# Mutating a nanobody against a bacterial cupin

The target was a bacterial Cupin 2 conserved barrel domain protein.

Target sequence: MNISSASLFADIPRQLPEELCQTLFENPTVRIERILSKGHYSAENTWYDQEQTEWVILLQGQARLSFMDGDPVELNPGDYLLLPAHCKHRVDWTSADQVSIWLAIHIRD

Starting nanobody, numbered sequentially along the chain: QLQLVESGGGLVQAGGSMRLSCAASRNIDYYLVGWHRQAPGKQRELVAKIQPERTLYADSVKGRFTISRDNTKNTVYLQMNSLKVEDTAVYYCAARDIETGEEYWGQGTQVTVSS

Folding the sequences together gives this model.
């Protein structure tokens, strides 16, 4: 067995027609993914509504999230959120001139 | 070319439940897959989408519909609960290649909710 390393900052596609979510690790209790966005945002009158609690950190770029039942949050690199299961949120905007790199961890309660 | 085939539609009474299936002809890991619907006389609207496990819903179906996927069967599901007459529409499966942006659509399946 070989232990190897990888970087969340490597292998960024030249083009991002859509937000790209890539599973890095998954088992029955957790799923870890990298999310790449560049100018992507949520469609009008739509909301993310996940079955699992999500811990998510912004590592590069900038974004603003809105919540159905709370104040919007602007995120800078190093900022993170814990989003409980079924916490309805939307992406208002992401940086258009650089790739935003996120790490998300989904936890089955 | 990706092919999408919807199934599971039909007639259901208000308050009932129904599950739609969208079978893809190949692996869908690199696609944003979603359900849209078009009611008579209305424009087609997004209902839900999933990529790969992140789920997004239209406000009109929040809390009542759940999108999910089974990668071993290359299939995406839409579980519809607490159905209302206004949910009556043709439901279409659509997929967008996340690298190229190319879209593919199914033929649609009719859902009719009776009072």
């Amino acid at each position: 067995m070989n232990i190897s390393s990888a970087s969340l900052f490597a292998d960024i596609p030249r083009q991002l027609p859509e937000e790209l979510c890539q599973t890095l690790f998954e088992n029955p209790t957790v799923r870890i993914e990298r999310i790449l966005s560049k100018g992507h945002y949520s469609a009008e009158n739509t909301w993310y509504d996940q079955e699992q609690t999500e811990w998510v950190i912004l590592l590069q770029g900038q974004a603003r999230l809105s919540f159905m039942d709370g104040d919007p949050v602007e995120l800078n690199p190093g900022d993170y959120l814990l989003l409980p299961a079924h916490c309805k949120h939307r992406v208002d905007w992401t940086s258009a001139d650089q790739v935003s790199i996120w790490l998300a961890i989904h936890i089955r309660d | 070319q990706l092919q999408l085939v919807e199934s599971g539609g039909g007639l259901v009474q208000a308050g009932g439940s129904m599950r739609l299936s969208c079978a893809a002809s190949r692996n869908i890991d690199y696609y944003l897959v979603g359900w849209h619907r078009q009611a008579p006389g209305k424009q087609r609207e997004l209902v839900a989408k999933i990529q790969p496990e992140r789920t997004l819903y239209a406000d009109s179906v929040k809390g009542r519909f759940t999108i999910s996927r089974d990668n071993t069967k290359n299939t995406v599901y839409l579980q519809m609960n607490s159905l209302k007459v206004e949910d009556t529409a043709v439901y279409y499966c659509a997929a967008r290649d996340i690298e190229t942006g190319e879209e593919y659509w199914g033929q649609g399946t009719q859902v009719t909710v009776s009072s």

All structures and binding outcomes here were predicted by computer, not measured.

Round 1. With isoleucine in place of Gln51 in the nanobody's CDR2, predicted affinity was far lower. The glutamine had hydrogen-bonded to the backbone of target Glu19, which a hydrocarbon side chain cannot do. Losing that bond was a plausible cause, although the mutant could not be placed reliably on the target. The starting design remained the template.

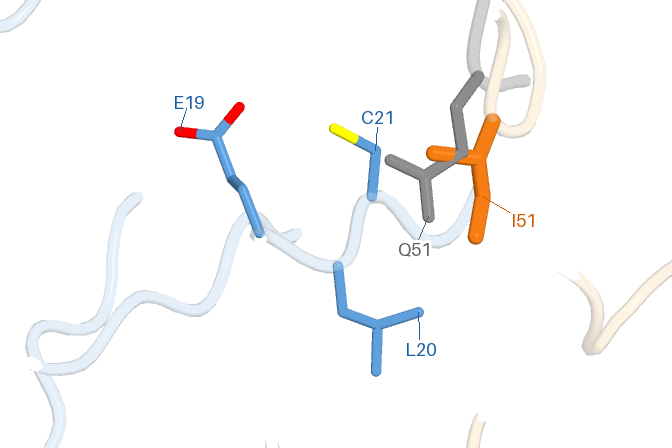
Isoleucine (orange) in place of Gln51 (gray), with target Glu19, Leu20 and Cys21 in blue. Here and below, any dashes link polar atoms that lie close in one sampled model; the text follows the consensus of the predictions, so the two can differ.

Round 2. Leucine in place of Glu99, in CDR3, was predicted to boost binding greatly. The glutamate had only grazed target Pro17, whereas leucine rested against target Pro13. Nanobody Tyr30 also gained contacts with target Leu20 and Gln22, and Gln51 moved its hydrogen bond to the backbone of target Cys21. Better packing may have contributed, as may removing a negative charge near the target's acidic Glu18 and Glu19. This design became the template.

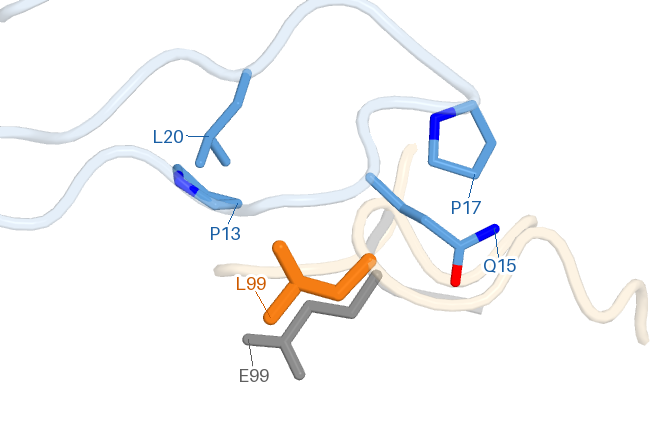
Leucine in place of Glu99, with target Pro13, Gln15, Pro17 and Leu20.

Round 3. Serine in place of Tyr57, in CDR2, was expected to hurt badly. The tyrosine had paired its backbone with that of target Trp47 and leaned against target Asp49. Serine probably offered too little surface to replace the ring, but no dependable model of the complex emerged to show it.

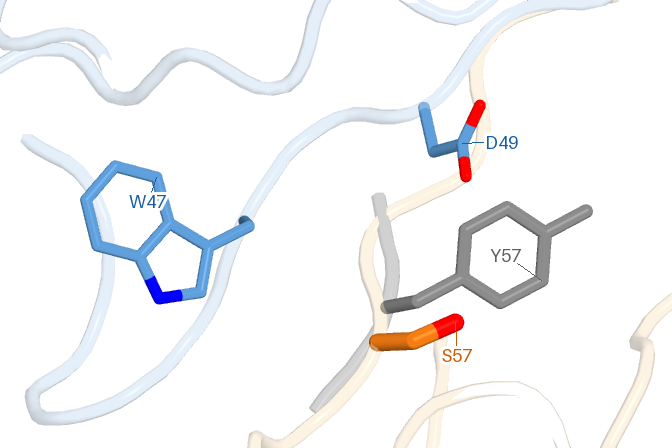
Serine in place of Tyr57, beside target Trp47 and Asp49.

Round 4. CDR2 received leucine in place of Pro52, and predicted affinity increased. Both residues contacted target Cys21, so the gain may have come from adjustments nearby. Nanobody Gln51 regained its bond to target Glu19, and nanobody Glu53 formed a salt bridge with target Arg31, though it also approached the like charge of target Glu26. Hydrogen bonds to target Gln22 and Gln50 were lost. Leu52 was carried forward.

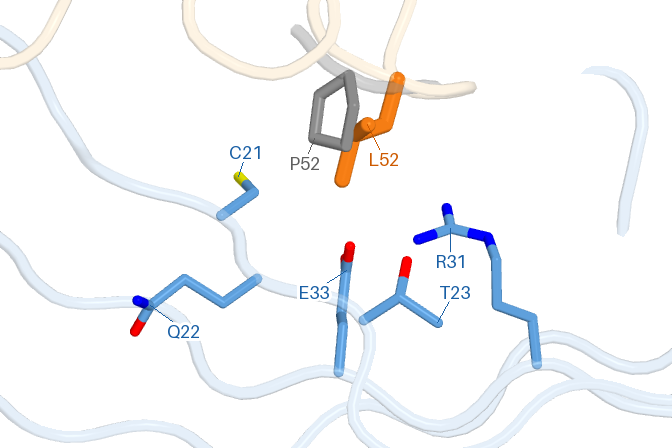
Leucine in place of Pro52, near target Cys21, Thr23 and Arg31.

Round 5. With leucine in place of Thr100 in CDR3, the modelled interface deteriorated. Either residue merely brushed target Pro17, so the contacts offered no explanation. The template kept its threonine.

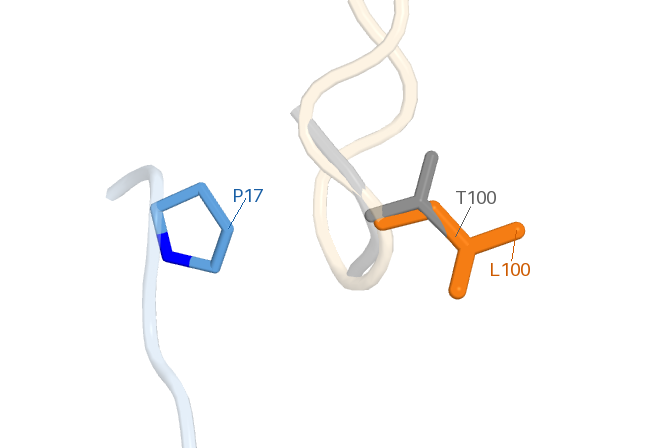
Leucine in place of Thr100, next to target Pro17.

Round 6. Lysine in place of Thr55 in CDR2, together with valine in place of Ile98 in CDR3, was expected to help. Lysine preserved the backbone pairing with target Asp49 and traded threonine's additional hydrogen bond for packing and a salt bridge with target Glu51. Valine still met target Glu18 but no longer reached Leu20. A positive charge plausibly suited the acidic loop, though neither mutation was tested alone. Both entered the template.

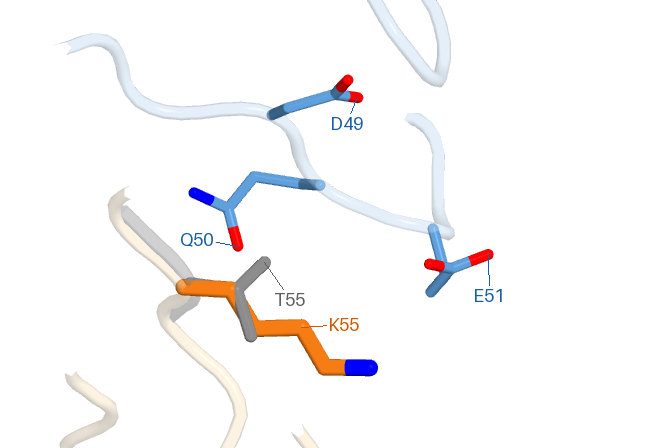
Lysine in place of Thr55, with target Asp49, Gln50 and Glu51.

Round 7. Glutamine in place of Leu52 and leucine in place of Tyr57 lowered predicted affinity. Glutamine stayed against target Cys21 and added a hydrogen bond to target Thr23. Leu57 held the backbone bond to target Trp47 but lost the packing against Asp49, which may have outweighed any gain. Neither mutation was kept.

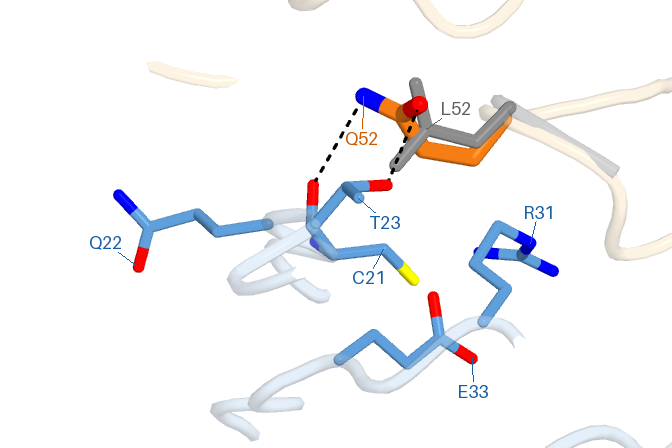
Glutamine in place of Leu52, near target Cys21, Gln22 and Thr23.

Round 8. Alanine in place of Leu52 came with isoleucine in place of Val98, and predicted affinity decreased. Isoleucine recovered its contact with target Leu20, while alanine lost target Cys21 and only skimmed Arg31 and Glu33. Alanine may have been too small, but the two effects could not be separated. The template stood.

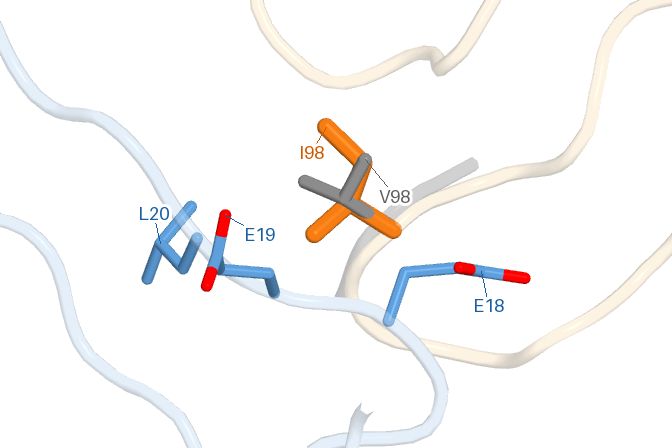
Isoleucine in place of Val98, with target Glu18, Glu19 and Leu20.

Round 9. The pairing of isoleucine in place of Leu52 with valine in place of Tyr57 was predicted to diminish binding. Isoleucine made only glancing contact with target Cys21, Thr23 and Arg31. Valine retained the backbone bond to target Trp47 without reaching Asp49. Packing thus thinned at both positions, and the pair was dropped.

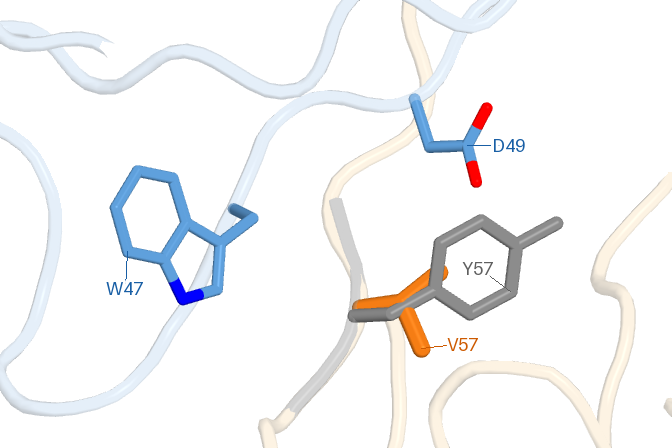
Valine in place of Tyr57, beside target Trp47 and Asp49.

Round 10. With methionine in place of Tyr57 as the sole mutation, predicted affinity was lower. The backbone bond to target Trp47 survived, but the contact with target Asp49 did not. This cleaner comparison suggested that tyrosine's side chain mattered in itself, and that a flexible hydrophobic chain could not substitute.

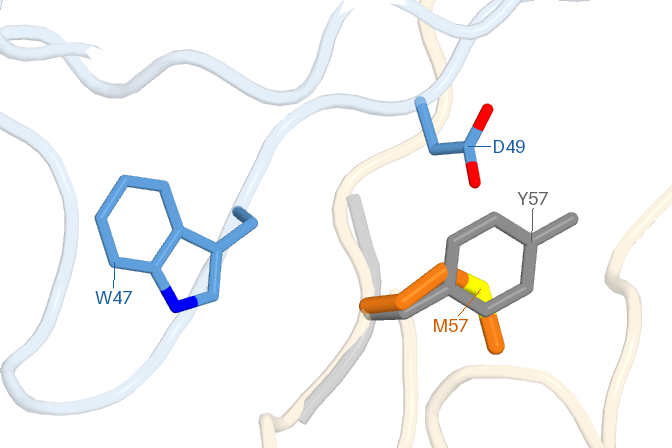
Methionine in place of Tyr57, with target Trp47 and Asp49.

Round 11. Isoleucine in place of Leu32 in CDR1, plus valine in place of Leu52, left predicted affinity about the same. Ile32 touched target Glu18 just as leucine had. Val52 had little contact with target Cys21, and nanobody Gln51 lost its bond to that residue. Close packing at position 52 therefore seemed dispensable, at least in this combination. The template was unchanged.

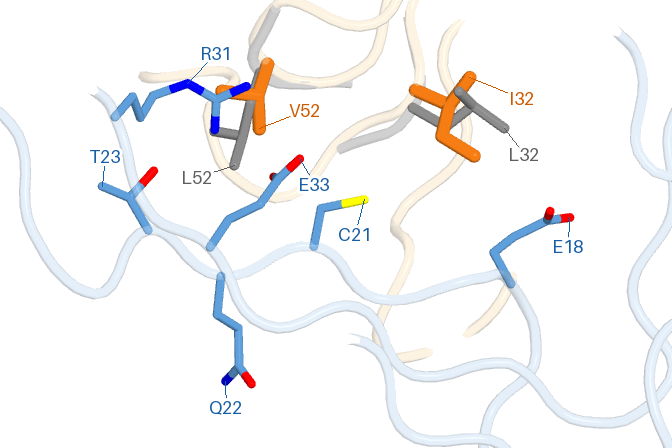
Valine in place of Leu52 and isoleucine in place of Leu32, with target Glu18, Cys21, Thr23 and Arg31.

Round 12. Asparagine in place of Tyr57 was expected to hurt. Like methionine, it maintained the backbone pairing with target Trp47 and gave up the contact with Asp49. A short polar side chain apparently could not replace the ring either.

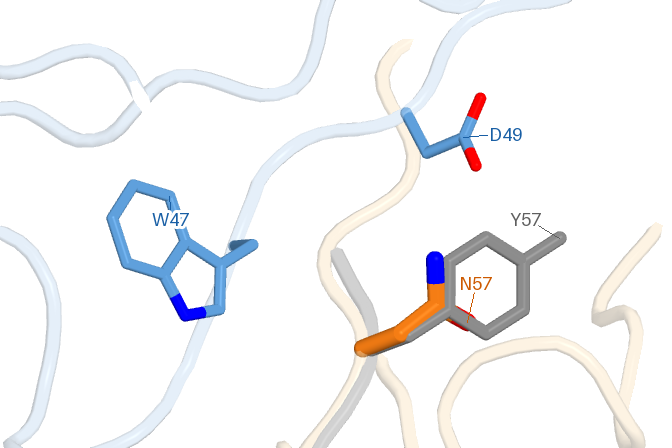
Asparagine in place of Tyr57, near target Trp47 and Asp49.

Round 13. CDR3 took arginine in place of Leu99 and isoleucine in place of Thr100, and predicted affinity hardly moved. Leu99, which in this template lay against target Leu20, gave way to faint contacts with target Gln15, Pro17 and Leu20. Nanobody position 100 remained marginal. The pair was not adopted, but its tolerance hinted that round 2 owed more to removing glutamate than to adding leucine.

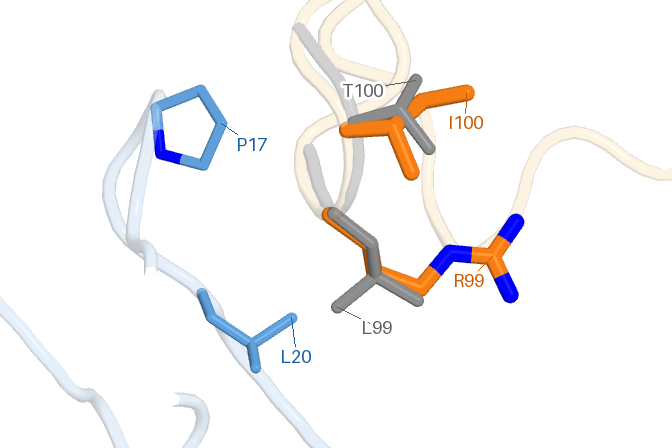
Arginine in place of Leu99 and isoleucine in place of Thr100, with target Pro17 and Leu20.

Round 14. With threonine in place of Arg54 in CDR2, the modelled interface deteriorated sharply. Arginine had formed salt bridges with target Glu33 and Glu54 while lying against Ile35. Threonine, short and neutral, contacted target Tyr48 instead. Depriving two carboxylates of their positive partner was the likely cost, and Arg54 stayed.

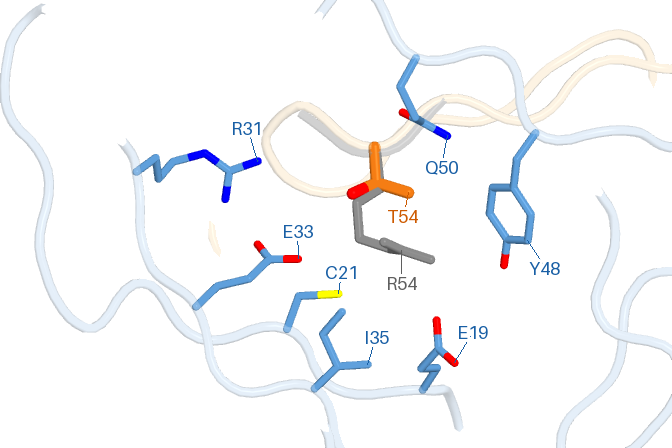
Threonine in place of Arg54, among target Glu33, Ile35 and Tyr48.

Round 15. Phenylalanine in place of Tyr30 in CDR1, alongside threonine in place of Arg54, gave far lower predicted affinity. Phenylalanine preserved the contact with target Leu20, but both of arginine's salt bridges were again missing. Given round 14, the threonine was probably enough to explain the result.

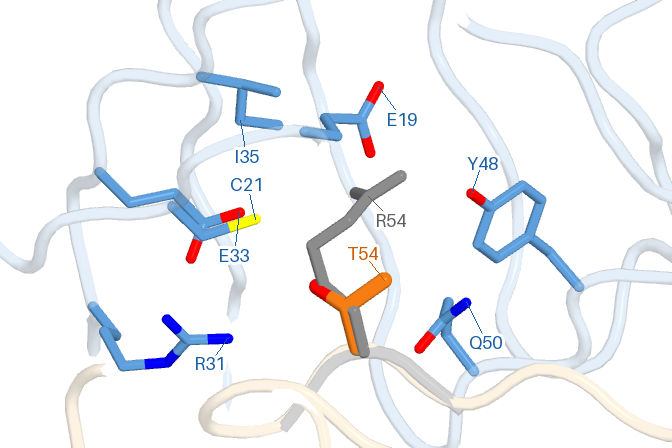
Threonine in place of Arg54, with target Cys21, Glu33, Ile35 and Tyr48.

Round 16. Combining phenylalanine in place of Tyr30 with glutamate in place of Tyr57 was predicted to diminish binding severely. Phe30 again met target Leu20. Glu57 kept the backbone bond to target Trp47 but set a negative charge beside target Asp49, where the ring had been. Repulsion probably compounded the lost packing, although Phe30 was never assessed alone.

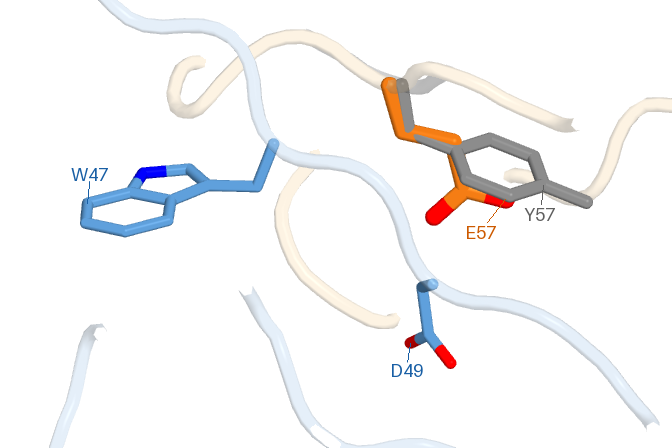
Glutamate in place of Tyr57, beside target Trp47 and Asp49.

Round 17. With phenylalanine in place of Leu56 in CDR2, predicted affinity decreased steeply. Leucine had nestled against target Thr46, Trp47 and Tyr48, and phenylalanine touched all three plus Ser42. The contacts alone did not explain the drop; perhaps the larger ring strained the backbone pairing on either side. Leu56 was retained.

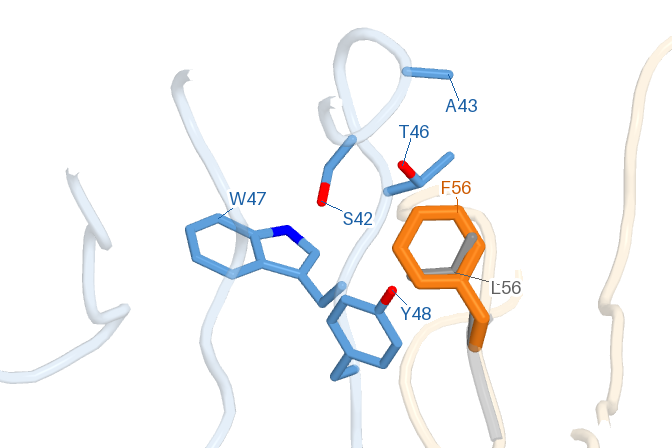
Phenylalanine in place of Leu56, with target Ser42, Thr46, Trp47 and Tyr48.

Round 18. Asparagine in place of Tyr30 and leucine in place of Arg54 were expected to hurt greatly. Asparagine lost target Leu20 and found no lasting partner. Leucine touched target Cys21 but could not replace the salt bridges to target Glu33 and Glu54. The result fitted a need for arginine's charge, though the missing aromatic ring may also have counted.

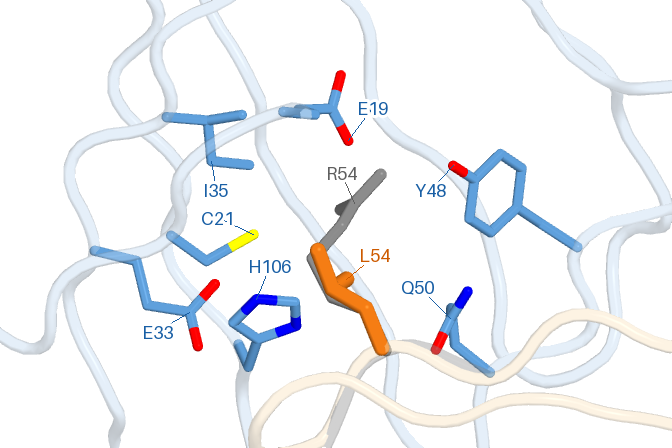
Leucine in place of Arg54, near target Cys21, Glu33 and Ile35.

Round 19. When CDR2 carried aspartate in place of Glu53 and histidine in place of Tyr57, predicted affinity was much lower. The shorter acid kept the salt bridge to target Arg31 and avoided Glu26, but lost a second bridge to target Arg108. Histidine preserved the backbone bond to target Trp47 without packing against Asp49. Either loss could have contributed, and the template stayed as it was.

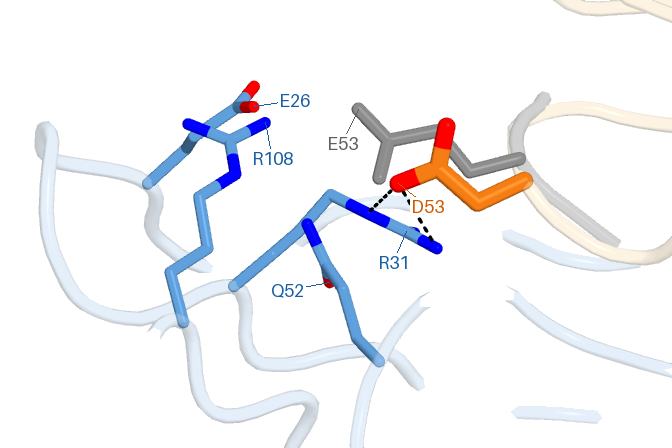
Aspartate in place of Glu53, with target Glu26, Arg31 and Arg108.

The best design overall was the template from round 6, whose predicted affinity was far higher than the starting nanobody's and whose interface was confidently modelled. It carried leucine in place of Pro52, lysine in place of Thr55, valine in place of Ile98 and leucine in place of Glu99.

Final sequence: QLQLVESGGGLVQAGGSMRLSCAASRNIDYYLVGWHRQAPGKQRELVAKIQLERKLYADSVKGRFTISRDNTKNTVYLQMNSLKVEDTAVYYCAARDVLTGEEYWGQGTQVTVSS

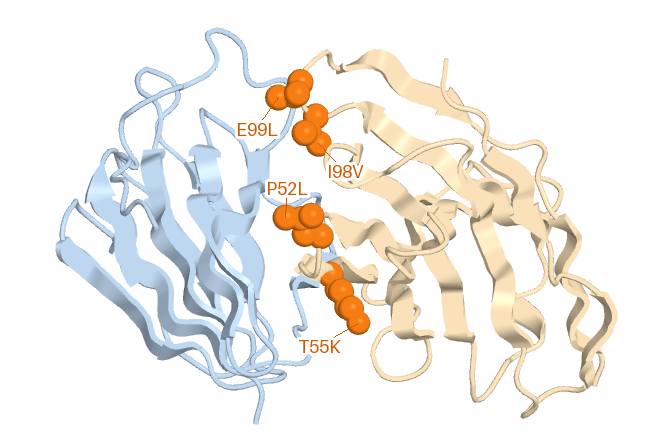
The final complex, with the target in pale blue, the nanobody in pale orange and the mutated side chains as orange spheres.

The predictions favored a binder that gripped this target mainly through CDR2, with its backbone at positions 55 and 57, and at framework position 59, paired to target Asp49, Trp47 and Asn45. The clearest side-chain preferences were glutamine at 51 to bond with the target's backbone, arginine at 54 to bridge target Glu33 and Glu54, leucine at 56 against target Thr46 to Tyr48, and tyrosine at 57 against target Asp49. Leucine was preferred to proline at 52. Paired mutations gave more tentative support to glutamate at 53, facing two target arginines, and lysine at 55, facing target Glu51.

Around that core, the favored design covered target Glu18 and Leu20 with mostly hydrophobic CDR1 and CDR3 residues, plus a salt bridge from nanobody Arg96 to Glu18. The models argued against glutamate at binder position 99, leucine at 100, isoleucine at 51, an uncharged residue at 54, the extra bulk of phenylalanine at 56, and every replacement tried for Tyr57.